The target is a 4'-phosphopantetheinyl transferase domain-containing protein: MEQWLELPSEAITFISAPGLAPRLMIDGLPEPGFSISHEAGFSLAAVNLNGALGVDLMQVQPVPDWQVVARDYLGPDVGARLRDVSETMRPVAFARAWCEREAFLKLHGRELGEWIEVGQLEGVGIEVELGTNMVGVVALKWPRCVALSRQVSSDSVIAFQ

The starting binder is a nanobody, numbered sequentially along its chain: EVQLVESGGGLVQPGGSLRLSCAASGFAFSYQEMSWVRQAPGKGLEWVAVIYQWGDQKVYVDSVKGRFTISRDNAKKSLYLQMNSLRAEDTAVYYCARLYITLGPGPGVWGGVRGQGTLVTVSS

This is the structural model for those sequences.
Amino acid sequence: MEQWLELPSEAITFISAPGLAPRLMIDGLPEPGFSISHEAGFSLAAVNLNGALGVDLMQVQPVPDWQVVARDYLGPDVGARLRDVSETMRPVAFARAWCEREAFLKLHGRELGEWIEVGQLEGVGIEVELGTNMVGVVALKWPRCVALSRQVSSDSVIAFQ
Amino acid sequence: EVQLVESGGGLVQPGGSLRLSCAASGFAFSYQEMSWVRQAPGKGLEWVAVIYQWGDQKVYVDSVKGRFTISRDNAKKSLYLQMNSLRAEDTAVYYCARLYITLGPGPGVWGGVRGQGTLVTVSS
Repeated sequence: MEQWLELPSEAITFISAPGLAPRLMIDGLPEPGFSISHEAGFSLAAVNLNGALGVDLMQVQPVPDWQVVARDYLGPDVGARLRDVSETMRPVAFARAWCEREAFLKLHGRELGEWIEVGQLEGVGIEVELGTNMVGVVALKWPRCVALSRQVSSDSVIAFQ
Repeated sequence: EVQLVESGGGLVQPGGSLRLSCAASGFAFSYQEMSWVRQAPGKGLEWVAVIYQWGDQKVYVDSVKGRFTISRDNAKKSLYLQMNSLRAEDTAVYYCARLYITLGPGPGVWGGVRGQGTLVTVSS
């Protein structure tokens, strides 16, 4: 993180506690948005100097009960879209939809729960290249250009300005 | 290779209209969220609009809401931006981009911006 921003390591403070979302502090700046996700030996972290964000990642695999899961967690519109994709593409489409929901919940500071048809959560989900058989999504209230990105092995980090 | 080719820009008076087009190739267009991004003279890049792969969800920056409409045709691998009630502040180079992050070195890897863009000039 500090190498990206060309800051000394003491300028950056990582705060993590059980039951609380992790936070990042940078000396001399307002608290940036920060989010991290781990799945199947991969990690995705992102920082936004201009506001909140959320990230999620998921391994692509068949979901035999995708219709029930979509009904209960993703909503009727997503369920209809998943029915319209080919059977071959459905595992990827499901992972994309799941990651977007999780990332949006993190963007808005909400916990995962069953689908509630309430007003649309503001924002946009941006898919991230993570290599074979993985899907990653970054949720922002408005898209921003990537200032920096880095991938080391299976660990990916993205900074927005 | 991913290619995005913008067209339809030009000179127009305030209050006028233009329709931008983007021809896409080299990726699975039907499964990719798409966007328009613009860069005004001497300014940074600004996201203008995004459209989801099914065409049913569209998001706009506040300054263009009600005036601009993003649309797509998956069969033709094409993205469109209908711009109405144009203002001088809409003057910019407009780029078609994927809503997709490619990881790599340096700050130039964002949104899949490709090609040279198309210039829109709004002036009296």

All structures and changes in binding described here are predictions, not measurements.

The first mutant is E33T+D56S+T102Y. In the starting nanobody, our initial reference, E33 and D56 form salt bridges with target R96 and R81, respectively, while T102 grazes target E129 and S149. Predicted binding is far weaker. No reliable pose emerges, so although lost charge pairing may contribute, no single substitution can be blamed.

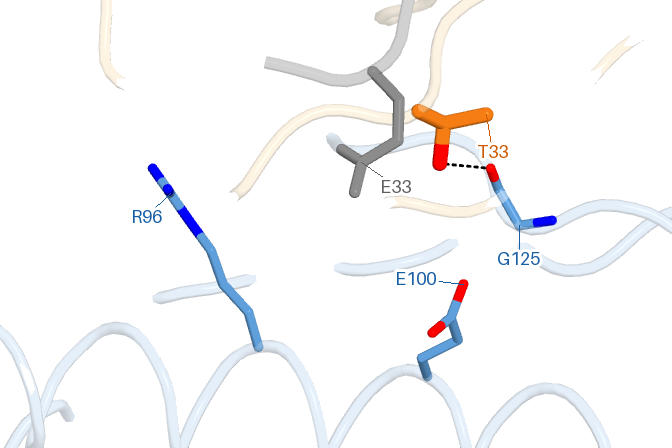
E33T is shown near target R96, E100 and G125, with the old side chain gray, the new one orange and target residues blue. Here and below, any dashes link polar atoms that lie close in one sampled model; the description keeps to bonds found in a majority of the models.

D56Y+L99T+G104P changes the aspartate paired with target R81, a CDR3 leucine resting on target I126, and a glycine whose backbone hydrogen-bonds to target S149. The mutant comes out far behind in the prediction. It cannot be placed with confidence, which leaves the cause open.

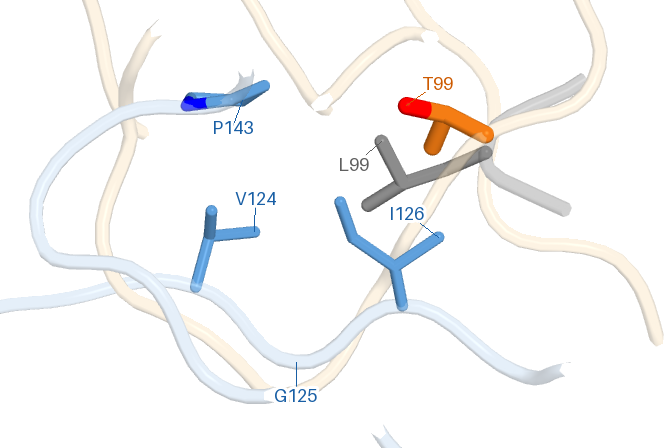
L99T, overlaid on the reference pose, is shown with target V124, G125, I126 and P143.

In Y31M+Y100V+I101V, the original Y31 touches target M89, and Y100 lies against target E127 and E129. Binder I101 pairs its backbone with those glutamates and rests its side chain on target I126, V128, V146, I158 and F160. Predicted binding is improved, and this mutant becomes the reference. M31 meets target A93, V100 retains both glutamate contacts, and V101 keeps the backbone pairing while giving up I126 and F160. Binder R98 gains a salt bridge to target E129, and T102 a backbone hydrogen bond to target S149. Smaller side chains may let CDR3 settle better, but the three effects cannot be separated.

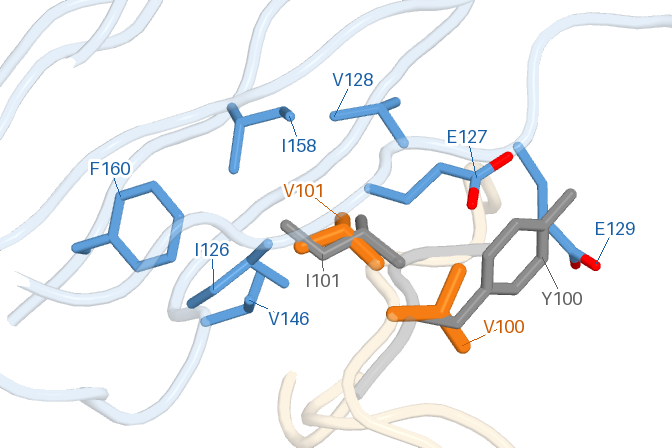
I101V and Y100V appear with target I126 to E129, V146, I158 and F160.

Q57R+V109I alters two residues with no steady hold on the target. It comes out ahead in the prediction, and both substitutions are carried forward. R57, in CDR2, hydrogen-bonds to the backbone of target G119, L121 and G123, whereas I109, in CDR3, only brushes target V146. Arginine's reach and multiple donors suit backbone carbonyls, a plausible source of the gain, though neither substitution is tested alone.

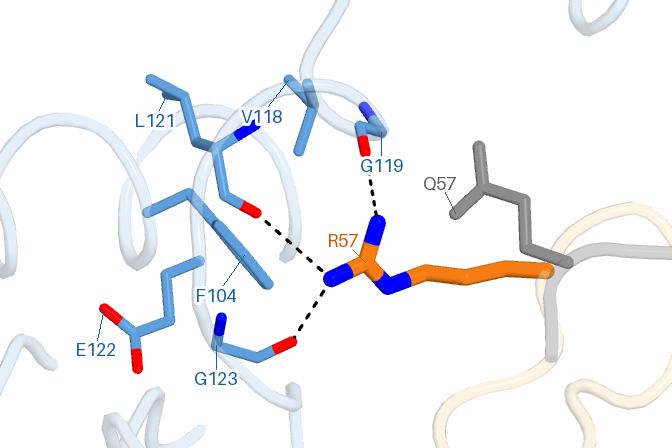
Q57R is shown with target G119, L121, G123 and nearby residues.

W54D replaces a CDR2 tryptophan lying against target R81. Predicted binding is sharply reduced. D54 sits near target D77, so the substitution probably trades a broad packing surface for repulsion between acids.

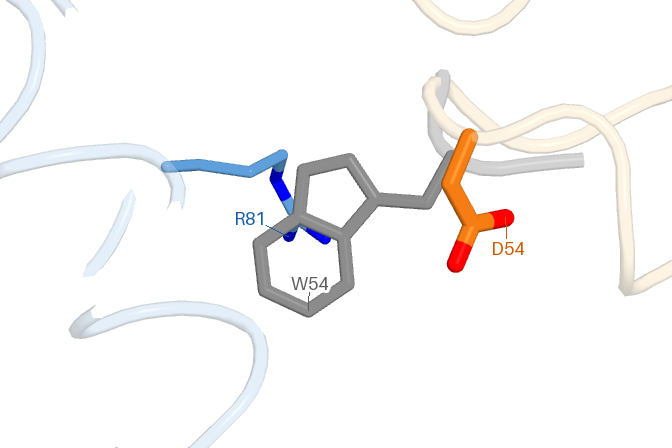
W54D is shown beside target R81, with the reference overlaid on the mutant's pose.

V101N changes the valine nestled against target V128, V146 and I158. This is expected to be a much weaker binder. N101 keeps the backbone pairing but loses the packing, and binder T102 loses its bond to target S149. A polar amide seems poorly suited to this hydrophobic patch.

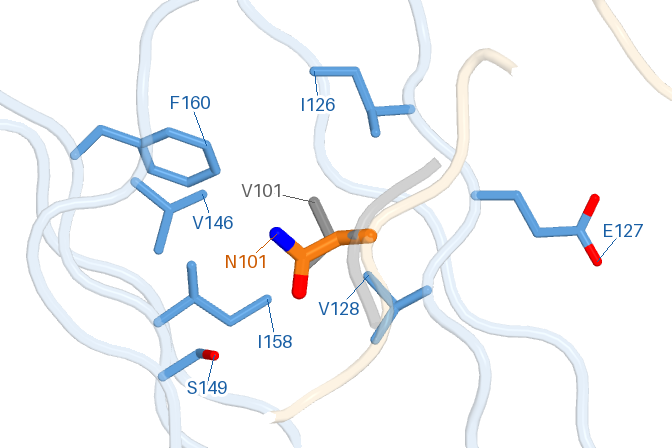
V101N appears among target residues including V128, V146, S149 and I158.

W54D+V59D replaces both the tryptophan on target R81 and a CDR2 valine touching target V124 and W142. The pair falls far behind in the prediction. The pose shifts, with D54 scarcely reaching R81 and D59 finding no steady partner, probably because carboxylates cannot replace the nonpolar packing.

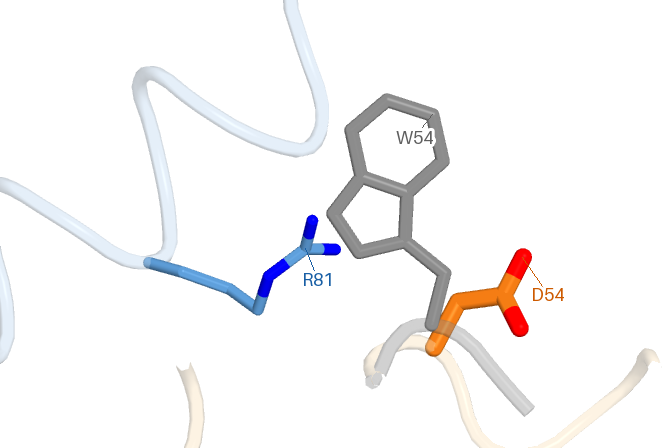
W54D is drawn with target R81, the reference being overlaid on the mutant's pose.

R57D reverses the charge of the residue bonded to the backbone of target G119, L121 and G123. Predicted binding is much weaker. D57 makes no lasting contact. Aspartate's side chain cannot donate hydrogen bonds to carbonyls, which likely explains the loss and supports a role for R57.

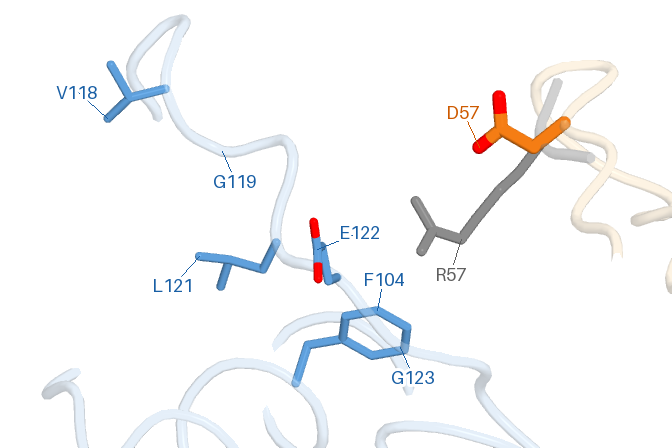
R57D is shown with target G119, L121, G123 and nearby residues.

V59D+V100G+T102I alters the valine on target V124 and W142, the valine on target E129, and the threonine whose backbone bonds to target S149. Predicted binding is greatly reduced. Without a dependable pose, lost packing and a floppier CDR3 are only possible explanations.

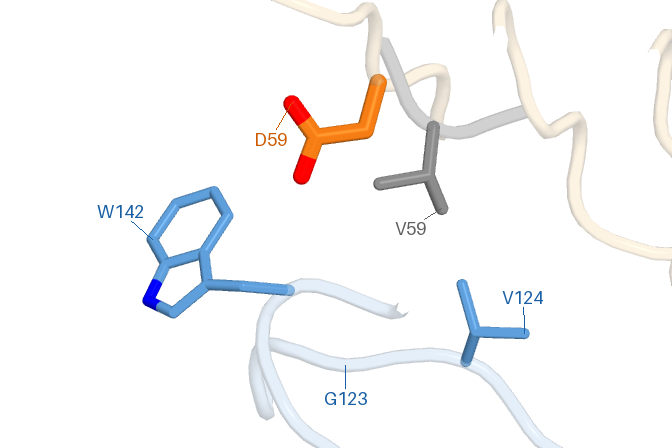
V59D appears with target G123, V124 and W142.

In Q53Y+W54D, the outgoing glutamine grazes target R96 and the tryptophan leans on target R81. The mutant comes out behind in the prediction. Y53 skims R81, D54 packs and forms a salt bridge with it, and binder Y52 loses its packing on target E100. The new charge pair apparently cannot repay the lost aromatic contacts.

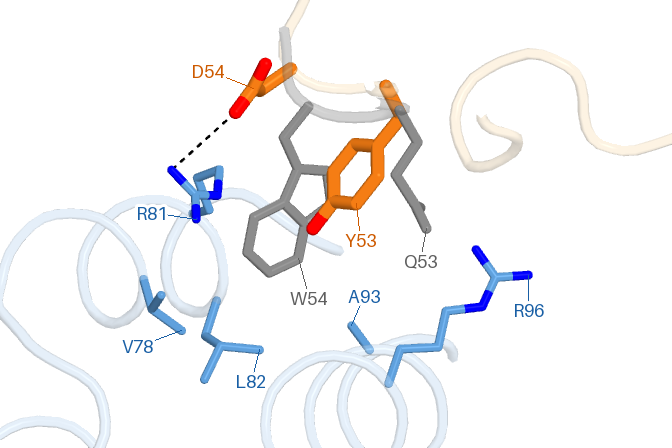
Q53Y and W54D are shown with target V78, R81, L82, A93 and R96.

V100L lengthens the side chain resting on target E129. Predicted binding is essentially unchanged, so the reference keeps valine. L100 touches both target E127 and E129, but binder R98 loses its salt bridge, and these effects may cancel.

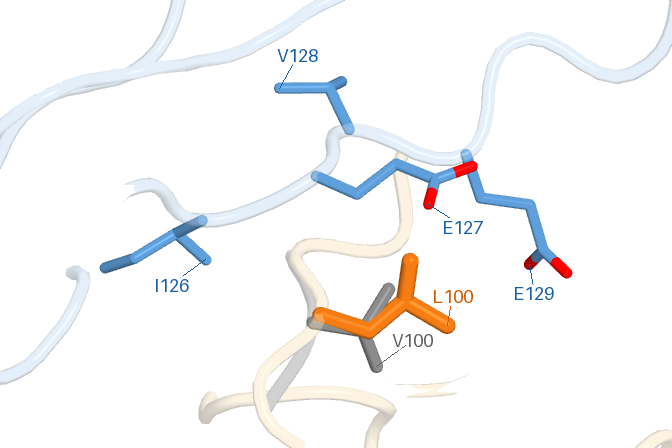
V100L appears along target I126 to E129.

V101H puts an imidazole in place of the valine contacting target V128, V146 and I158. A far weaker binder is expected. H101 retains the backbone pairing and I158 contact and hydrogen-bonds to target S149, but leaves V128 and V146, while binder T102 loses its own S149 bond. As with asparagine, polarity appears costly here.

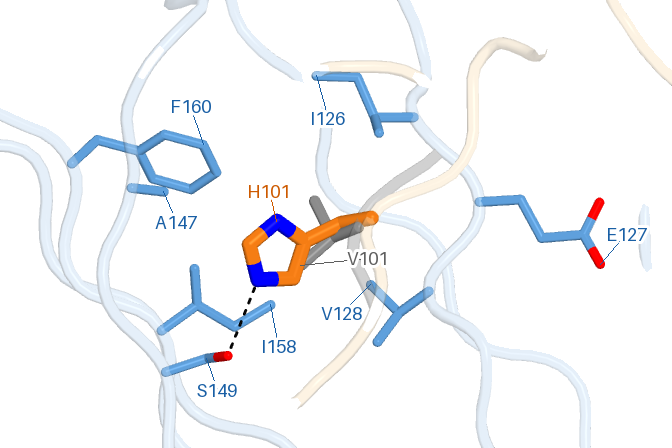
V101H is shown among target residues including V128, S149 and I158.

D56S removes a CDR2 carboxylate that, in the current reference, simply rests against target R81. Predicted binding is stronger, making this the new reference. S56 only grazes target D77, but the binder's S30 backbone and Q53 now hydrogen-bond to R81, and M31 gains contact with target A93. A small neutral residue may free R81 for other partners. This also suggests that D56S by itself does not account for the first mutant's result.

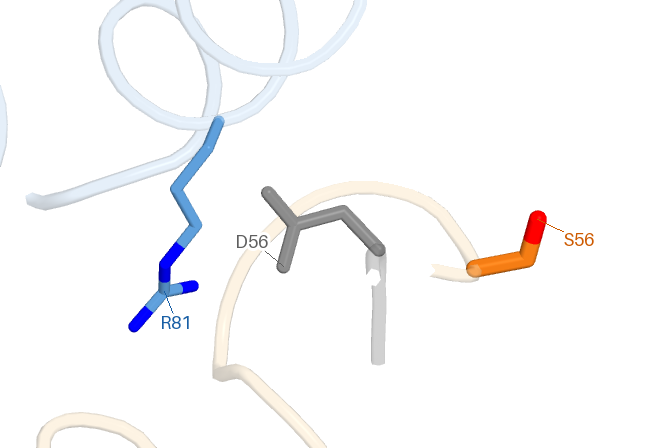
D56S is shown beside target R81.

V100R+V101I changes the valine on target E127 and E129 and its neighbor on target V128, V146 and I158. The mutant comes out about level in the prediction, and the reference stands. R100 forms salt bridges with both glutamates, and I101 additionally reaches target I126 and F160. However, binder R98 loses its bridge to E129 and T102 its backbone bond to target S149, so the mutant seems merely to exchange interactions.

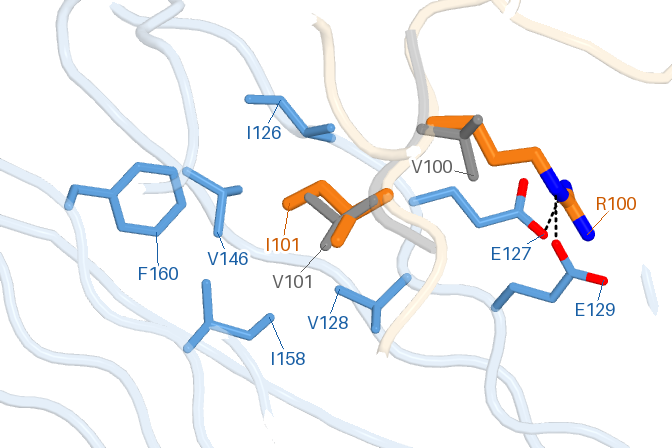
V100R and V101I appear with target I126 to E129, V146, I158 and F160.

Y52K replaces a CDR2 tyrosine that lies against target E100 and hydrogen-bonds to both it and the target G125 backbone. Predicted binding is severely reduced. K52 forms a salt bridge with E100 but lacks the packing and backbone bond, and binder Q53 lets go of target R81. The site appears to favor tyrosine's shape and hydroxyl over a complementary charge.

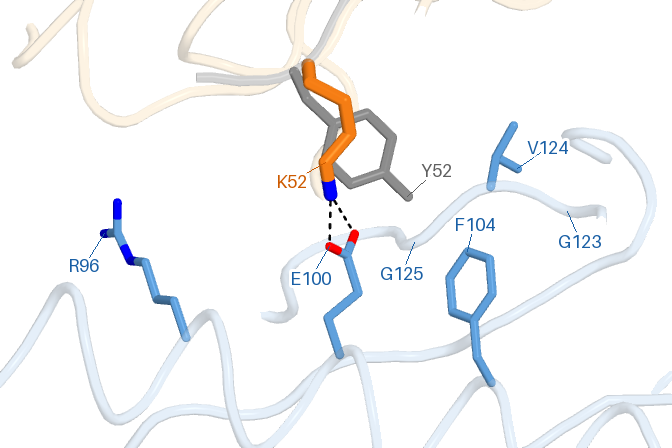
Y52K is shown with target R96, E100, F104 and G123 to G125.

W54V+V59F+L103T alters three packing residues. In the reference, W54 is now surrounded by target helix residues D77, V78, R81, R96, A97 and E100; V59 touches target V124 and W142; and L103 meets target V128, Q151 and I158. This mutant lands far behind in the prediction. V54 keeps only R81, F59 just brushes target G123, and T103 pairs backbones with Q151 and touches target S156. Lost packing is the likely cause, though each substitution's share is unknown.

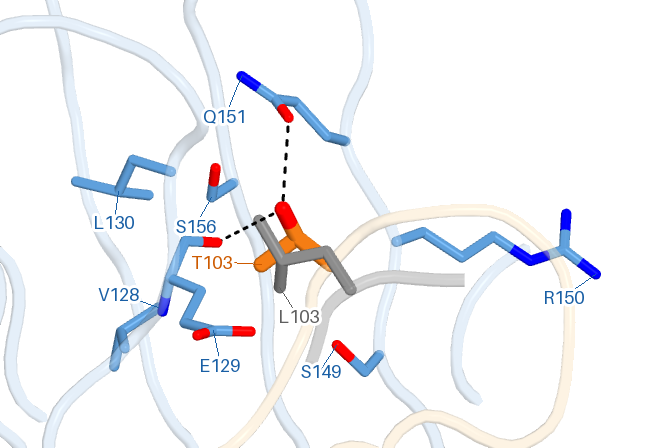
L103T appears with target V128 to L130, S149 to Q151 and S156.

Y52K+W110I replaces the tyrosine bonded to target E100 and G125, along with a CDR3 tryptophan that hydrogen-bonds to the target R144 backbone and covers target C145 and V146. Predicted binding is far weaker. The pose shifts, K52 again pairs with E100, and I110 contacts target I126 instead of the tryptophan's partners. Losing both rings plausibly loosens the fit, but Y52K is damaging alone, so the cost of W110I is uncertain.

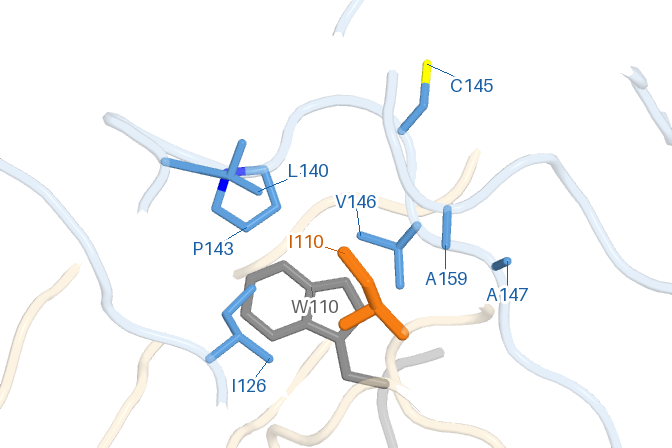
W110I is shown among target residues including I126, P143, C145 and V146.

The best design overall carries Y31M+D56S+Q57R+Y100V+I101V+V109I and is expected to be a much stronger binder than the start, with a confidently modelled interface: EVQLVESGGGLVQPGGSLRLSCAASGFAFSMQEMSWVRQAPGKGLEWVAVIYQWGSRKVYVDSVKGRFTISRDNAKKSLYLQMNSLRAEDTAVYYCARLVVTLGPGPGIWGGVRGQGTLVTVSS

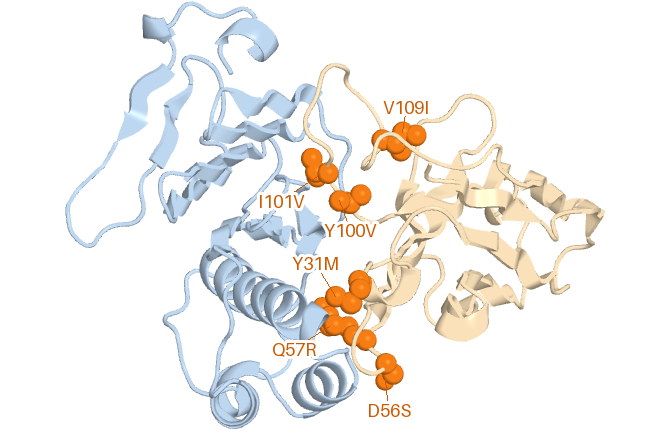
The final complex shows the target in pale blue and the binder in pale orange, with side chains that differ from the start as orange spheres.

Against this target, the predictions favor a CDR3 that pairs its backbone with target E127 and E129 and places valine or isoleucine at position 101 on the hydrophobic patch around target V128, V146 and I158. Binder L99, L103 and W110 extend that packing, while framework W47 covers target W142 to C145. Position 100 is more permissive: leucine, or arginine alongside I101, does about as well as valine.

In CDR2, they favor tyrosine at 52 for target E100 and G125, tryptophan at 54 against the helices, a small neutral serine at 56, and arginine at 57 for the target backbone near G123. The best design also keeps V59 on target V124 and W142, and salt bridges from E33 to target R96 and from R98 to target E129, though none of these is tested alone. The predictions argue against polar residues at 101, aspartate at 54 or 57, and giving up a well-packed aromatic ring to gain a salt bridge.